Side-chain changes in a minibinder against a MIP18 family-like domain-containing protein

Target, MIP18 family-like domain-containing protein: MPEQTAQQKPRVTTEQVIEALREVYDPEIPVNIYDLGLVYDVQVDDNNRVYVAMTLTFPGCGMGPYIAQQAEWRIAEIEGVEDVQVELVWDPPWTPDMIRPEGKKLLGLEE

Starting minibinder: PRRRMSPREREIYLRALRFYLRMRRLYRELRREARRRGLRGEEREESERMARRMMRIIEFFAEVLRRYRRRFMQ

Co-folded model of the target and the binder:
């Protein structure tokens, strides 16, 4: 019986999703959205349905839906992904303290 | 350390500068609008909270720009 269930899709991991998100860039700051600290949550369920909660550096940016769509497209390219939802959230508001160490390095602030 | 910016470093600098200037403009607009409307109570508190957040962003990117100028533009 176990061998016959081996045809289930490979499990998508949060690490794969994060890697995909590192290929999506903020249109104003040339740093990917993950290292910029814009990604608040990544969830992958047992059916390989992916949920991402993310924000923008400032809510007045009209590029939000475009960035969210780019994230959805990159995640959908991961083998095994069944569905993707990227939600733009505004609470808590993003601050520069949320920039990850790699993001600070990319901005020239850390070695 | 490098004395000239690479194309990547120049892109980061110019984008950070553009974002910094935009945030400063938006900050001034926020403060001007709050004065024009005479905001009070919760609306004033929200405006001040947003202004402080914008100033933190402005100060962070001012530091990014200052480090690039010190390293490359003397």
């Amino acid at each position: 019986m176990p061998e016959q269930t081996a045809q289930q899709k490979p499990r998508v991991t949060t690490e794969q999703v994060i890697e995909a998100l590192r290929e999506v860039y903020d249109p104003e700051i040339p740093v990917n959205i993950y290292d910029l600290g814009l990604v608040y949550d990544v969830q992958v369920d047992d059916n390989n349905r992916v949920y991402v909660a993310m924000t923008l550096t400032f809510p007045g940016c009209g590029m939000g839906p475009y960035i969210a769509q780019q994230a959805e497209w990159r995640i959908a390219e991961i083998e095994g992904v069944e569905d993707v939802q990227v939600e733009l959230v505004w609470d808590p508001p993003w601050t520069p303290d949320m920039i990850r160490p790699e993001g600070k390095k990319l901005l020239g602030l850390e070695e | 350390p490098r004395r000239r910016m690479s194309p990547r470093e120049r892109e980061i600098y110019l984008r950070a500068l553009r974002f910094y200037l935009r945030m400063r403009r938006l900050y001034r607009e926020l403060r001007r609008e709050a004065r024009r409307r005479g905001l009070r109570g919760e609306e004033r508190e929200e405006s001040e909270r947003m202004a402080r957040r914008m100033m933190r962003i402005i100060e962070f990117f001012a530091e990014v720009l200052r480090r690039y100028r010190r390293r490359f533009m003397q």

All structures and binding outcomes described here are computed predictions, and none has been measured.

Step 1. The mutation I57L, in the binder's second helix, greatly reduces predicted binding. Ile57 rests against the target's Trp94 and Pro96, and leucine keeps both partners while also reaching Phe58. The contacts alone do not explain the loss, though the site may be sensitive to where the side chain branches. The starting sequence remains the working design.

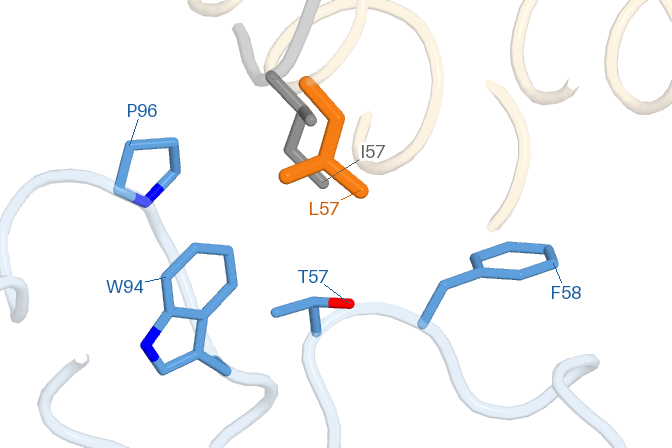
I57L beside target Thr57, Phe58, Trp94 and Pro96, with the old side chain in gray, the new one in orange and target residues in blue. Each close-up shows one of several predicted models, with close polar atoms joined by dashes; the description keeps to bonds found in a majority of the models.

Step 2. With R53H/R56E, both in the second helix, predicted binding is reduced. Binder Arg53 hydrogen-bonds to the target backbone at Thr57 and Trp94 and lies against Pro93, whereas histidine retains only the Thr57 bond. Binder Arg56 contacts target Thr95 and forms a salt bridge with Asp97, which glutamate cannot reproduce. Either loss could matter, and neither mutation is kept.

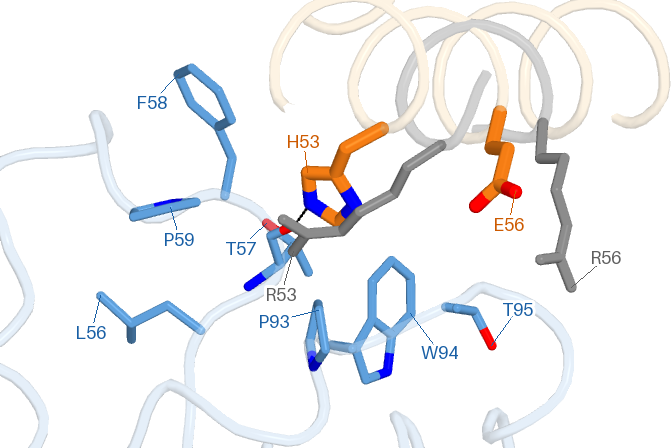
R53H/R56E with target Thr57, Phe58, Pro93, Trp94 and Thr95.

Step 3. R15E/F60W sharply reduces predicted binding and is set aside. In the first helix, Arg15 hydrogen-bonds to the backbone of target Pro27 and touches Pro30. In the second, Phe60 sits among the target's nonpolar Pro96, Ile99, Leu107 and Leu109. The variant cannot be placed reliably on the target, so its contacts are unknown. Tryptophan may be too bulky, but its effect cannot be separated from the charge reversal.

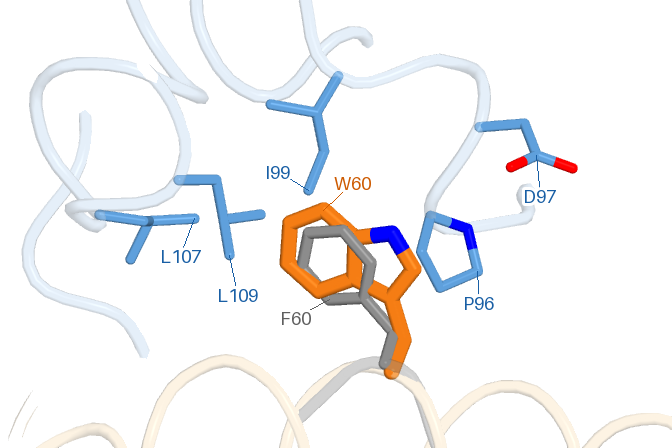
F60W with target Pro96, Asp97, Ile99, Leu107 and Leu109.

Step 4. After I57R/R67V, predicted binding is greatly reduced, and no dependable complex emerges. The first mutation puts a charge where isoleucine meets the rings of target Trp94 and Pro96. The second removes an arginine, farther along the same helix, that leans on target Leu109 and hydrogen-bonds to its backbone. Both are plausible costs, and the working design stands.

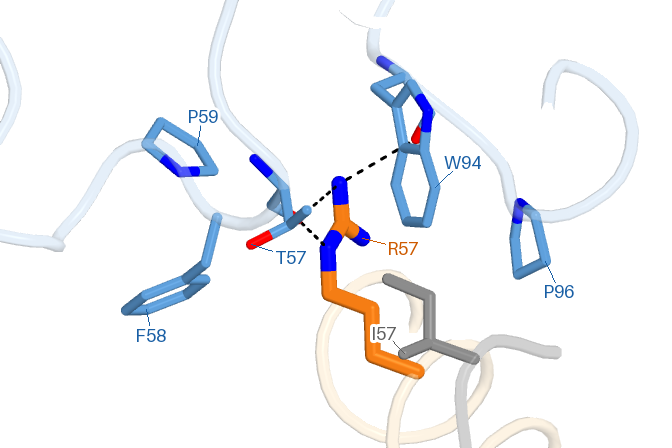
I57R with target Thr57, Phe58, Trp94 and Pro96.

Step 5. R22A, in the first helix, reduces predicted binding. Arg22 forms a salt bridge with target Glu28, while alanine makes no lasting contact. Binder Ile12 gains a contact with target Pro30, but this evidently does not compensate. Because the mutation comes alone, it suggests that the charge pair is useful, and Arg22 stays.

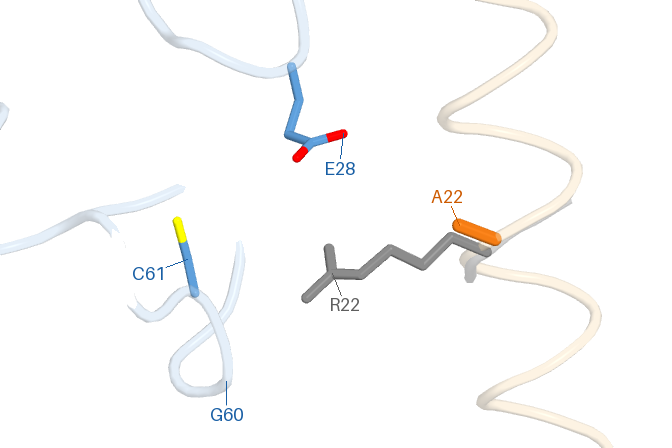
R22A with target Glu28, Gly60 and Cys61.

Step 6. I57N brings a large reduction in predicted binding, leaves the binder's placement uncertain and is discarded. Asparagine is close to isoleucine in size, but its polar amide is probably a poor partner for target Trp94 and Pro96. Since leucine and arginine also fare badly, binder position 57 appears to need both nonpolar character and a particular shape.

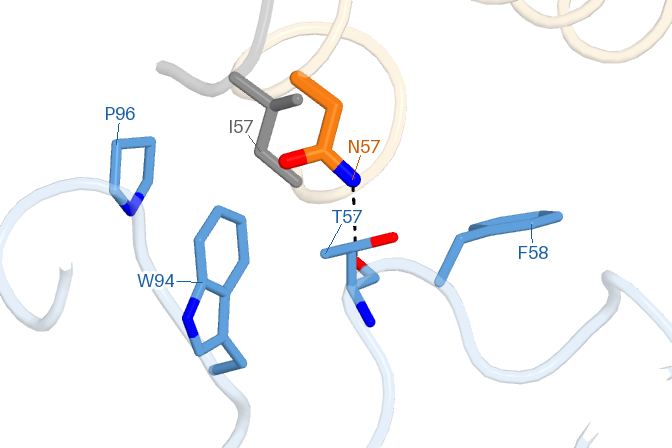
I57N with target Thr57, Phe58, Trp94 and Pro96.

Step 7. For R15M/R56E, predicted binding is reduced. Met15 gives up the hydrogen bond to target Pro27 and instead lies along Glu28, Ile29 and Pro30. Glu56 loses the salt bridge to target Asp97 and only grazes Thr95 and Pro96, and the bridge from binder Arg71 to target Glu111 also disappears. R56E is shared with step 2, which casts suspicion on it without isolating it. The pair is dropped.

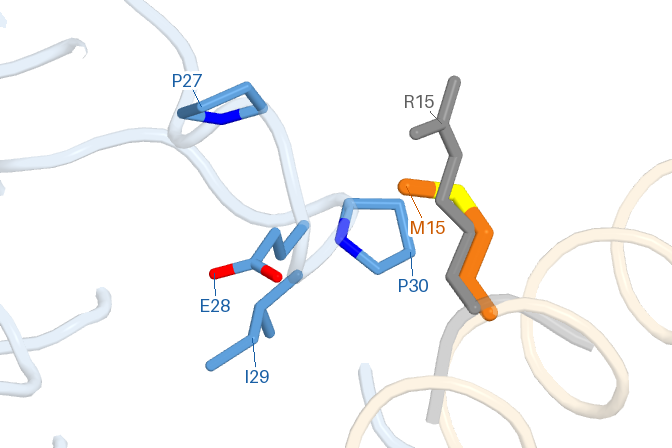
R15M with target Pro27, Glu28, Ile29 and Pro30.

Step 8. R53N improves predicted binding and enters the working design. Asparagine keeps the hydrogen bond to the backbone of target Trp94 but gives up arginine's contacts with Thr57 and Pro93. No added contact accounts for the gain. One possibility is that a short, neutral amide makes the Trp94 bond, which histidine lacks in step 2, at less cost than a long, flexible, charged side chain.

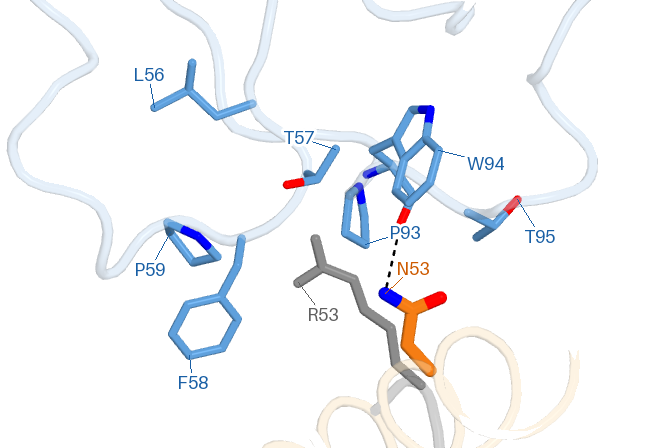
R53N with target Thr57, Phe58, Pro93, Trp94 and Thr95.

Step 9. With R15M/A16L, at neighboring positions in the first helix, predicted binding is improved, and both mutations are carried forward. Met15 loses the bond to target Pro27 but stays against Pro30. Ala16 has no stable partner, whereas leucine reaches target Ile29, Pro30 and Leu107. Packing around Leu107 also shifts, as binder Phe61 gains contact and Ile12 and Phe60 lose it. Leucine plausibly fills a nonpolar space between two stretches of the target, although it is never tested alone.

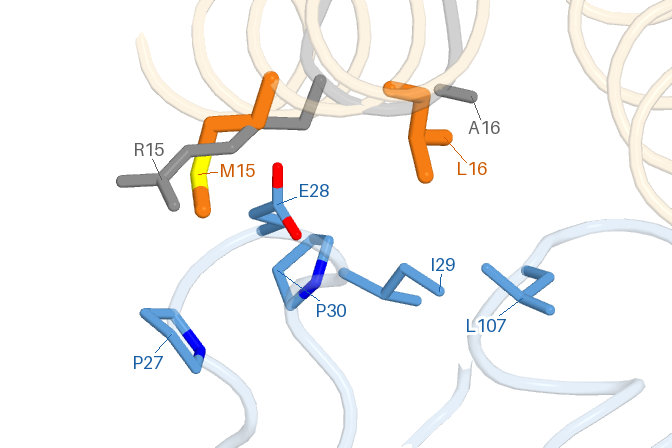
R15M/A16L with target Pro27, Glu28, Ile29, Pro30 and Leu107.

Step 10. Y68H, late in the second helix, leaves predicted binding essentially unchanged. In the working design Tyr68 only brushes target Leu107, and histidine forms a hydrogen bond to that residue's backbone. Such a bond may bring little net benefit if it merely replaces one to water. Tyrosine is retained.

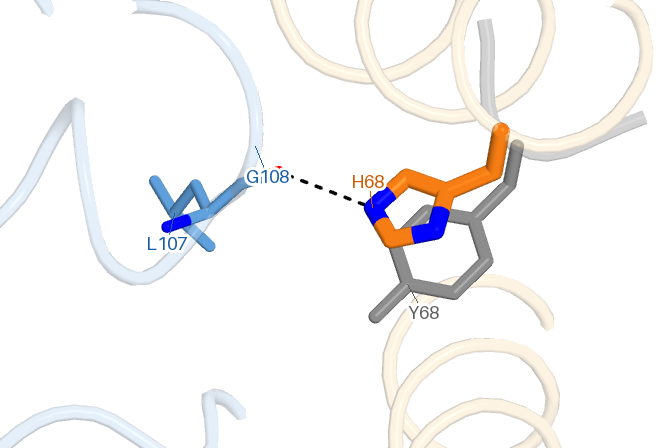
Y68H with target Leu107 and Gly108.

Step 11. L16K/F61Y greatly reduces predicted binding, and the model yields no trustworthy arrangement of the two proteins. Binder Leu16 and Phe61 both touch target Ile29 and Leu107, with Leu16 also meeting Pro30. Bringing a charged amine and a hydroxyl into this nonpolar cluster probably disrupts it, though the share of each is unknown. Neither mutation is adopted.

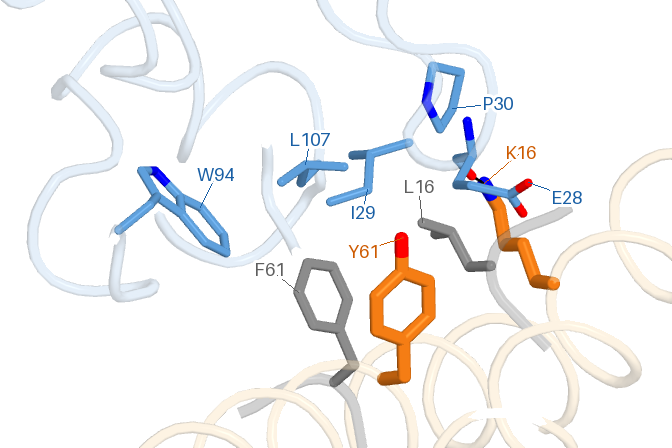
L16K/F61Y with target Glu28, Ile29, Pro30, Trp94 and Leu107.

Step 12. I12D/L30N, both in the first helix, improves predicted binding and joins the working design. Asp12 sits against target Pro30, as Ile12 does by this stage, and binder position 30 makes no persistent target contact with either side chain. Both mutations replace a nonpolar residue with a polar one, but the contacts neither explain the gain nor show which is responsible.

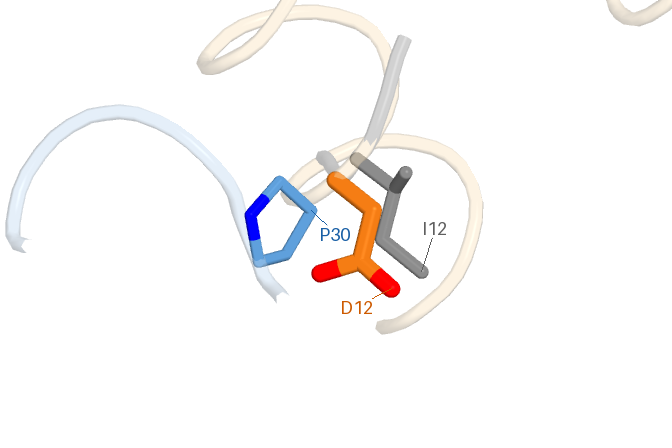
I12D with target Pro30.

Step 13. With F60R, predicted binding is sharply reduced, and the variant has no reliable bound position. In the working design Phe60 covers target Pro96, Ile99 and Leu109. Arginine would bring a charge to this nonpolar patch, and any attraction to the nearby target Asp97 seems insufficient to make up for the lost ring. Phenylalanine stays.

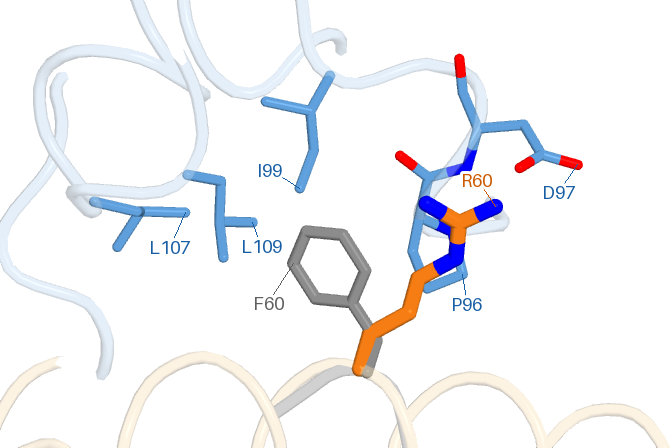
F60R laid onto the earlier design's pose, with target Pro96, Asp97, Ile99, Leu107 and Leu109.

Step 14. R3E/Y68W leaves predicted binding about the same and is not kept. Binder position 3 lies in a loop and does not engage the target before or after. Trp68 hydrogen-bonds to the backbone of target Leu107, and binder Phe19 picks up a contact with target Thr57. As in step 10, a new bond from position 68 comes with no clear advantage.

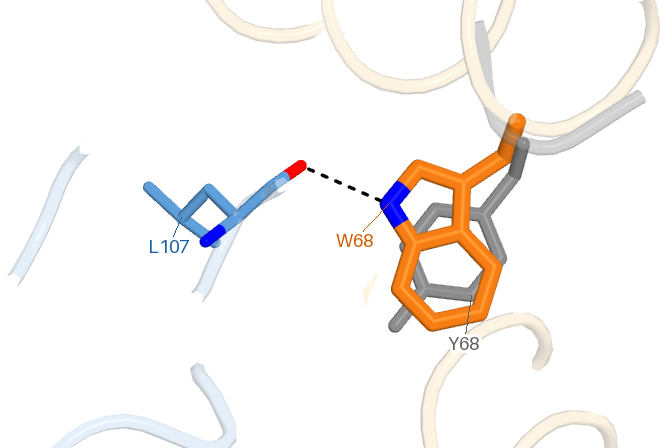
Y68W with target Leu107.

Step 15. After L17R/Y68W, predicted binding is effectively unchanged. Neither leucine nor arginine at position 17, in the first helix, holds a contact with the target. Trp68 again bonds to the backbone of target Leu107, and binder Arg71 adds a bond to that of Gly108. Extra hydrogen bonds at this end of the interface seem to count for little, and the working design stays as it is.

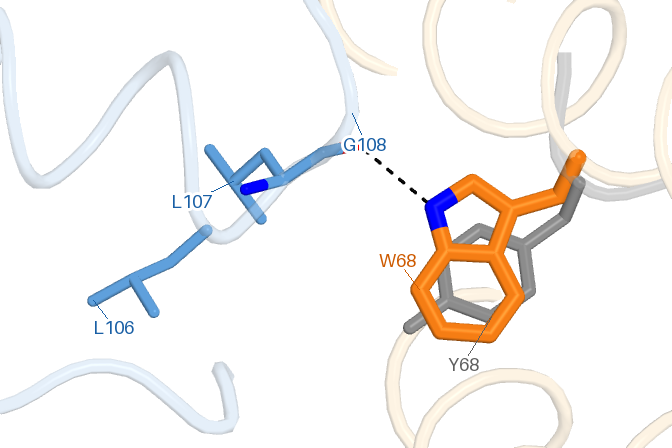
Y68W with target Leu106, Leu107 and Gly108.

Step 16. M50R/R56E, in the second helix, makes no appreciable difference to predicted binding and is not carried forward. Arg50 lies against target Phe58 as methionine does, so this contact seems to tolerate another long side chain. Glu56 places a negative charge near target Asp97. By now, however, Arg56 only skims target Thr95 and Pro96 and has no salt bridge to lose, which may explain the contrast with steps 2 and 7. The two mutations could also offset each other.

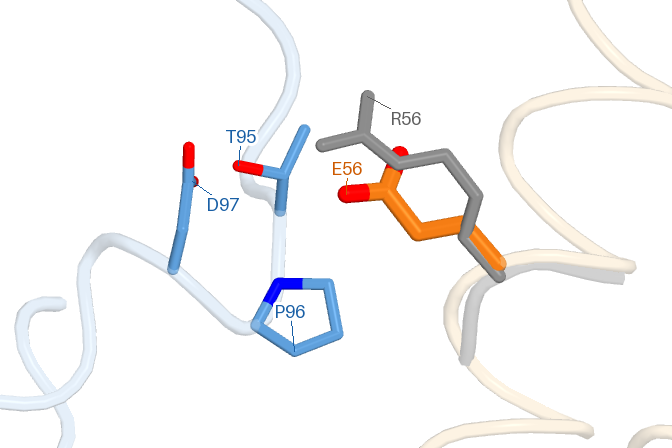
R56E with target Thr95, Pro96 and Asp97.

The best design overall is the working design from step 12. It carries I12D/R15M/A16L/L30N/R53N, its interface is modelled with confidence, and its predicted binding is greatly improved over the start.

Final minibinder: PRRRMSPREREDYLMLLRFYLRMRRLYRENRREARRRGLRGEEREESERMARNMMRIIEFFAEVLRRYRRRFMQ

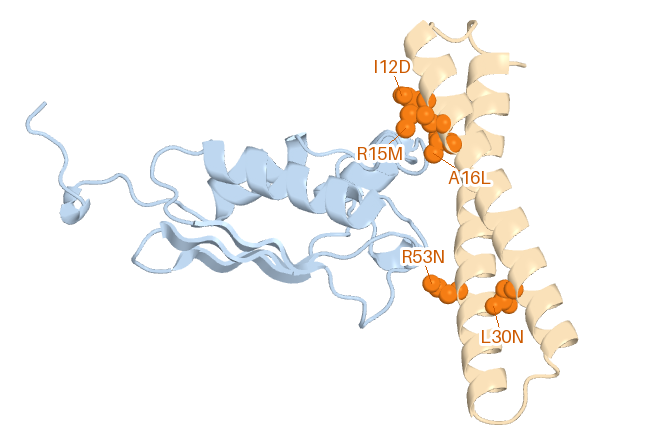
The whole final complex, with the target in pale blue, the binder in pale orange and the side chains that differ from the start as orange spheres.

Against this target, the predictions favor a largely nonpolar face, spread over two helices, that meets mostly loop residues. Binder Met15, Leu16, Phe19 and Phe61 together cover the target stretch from Glu28 to Pro30, with Leu16 and Phe61 also reaching Leu107. Binder Met23, Leu26, Met50 and Met54 gather around target Phe58, though only position 50 of these is varied. Isoleucine is favored at binder position 57, against target Trp94 and Pro96, and phenylalanine at position 60, against Pro96, Ile99 and Leu109. Binder Val64 extends this surface over target Leu107 and Leu109.

The favored polar contacts are an arginine at binder position 22, paired with target Glu28, and an asparagine at position 53, bonded to the backbone of Trp94. Binder Arg67 also holds the backbone of target Leu109, although its contribution is not isolated. Asp12 and Asn30 on the binder are favored as a pair, for reasons the contacts leave open.

The predictions argue against putting charged or polar groups into the nonpolar clusters at binder positions 57 and 60, or at 16 and 61 together. They also disfavor removing Arg22 or reshaping Ile57, even to leucine, and they offer no clear reward for an added hydrogen bond at position 68.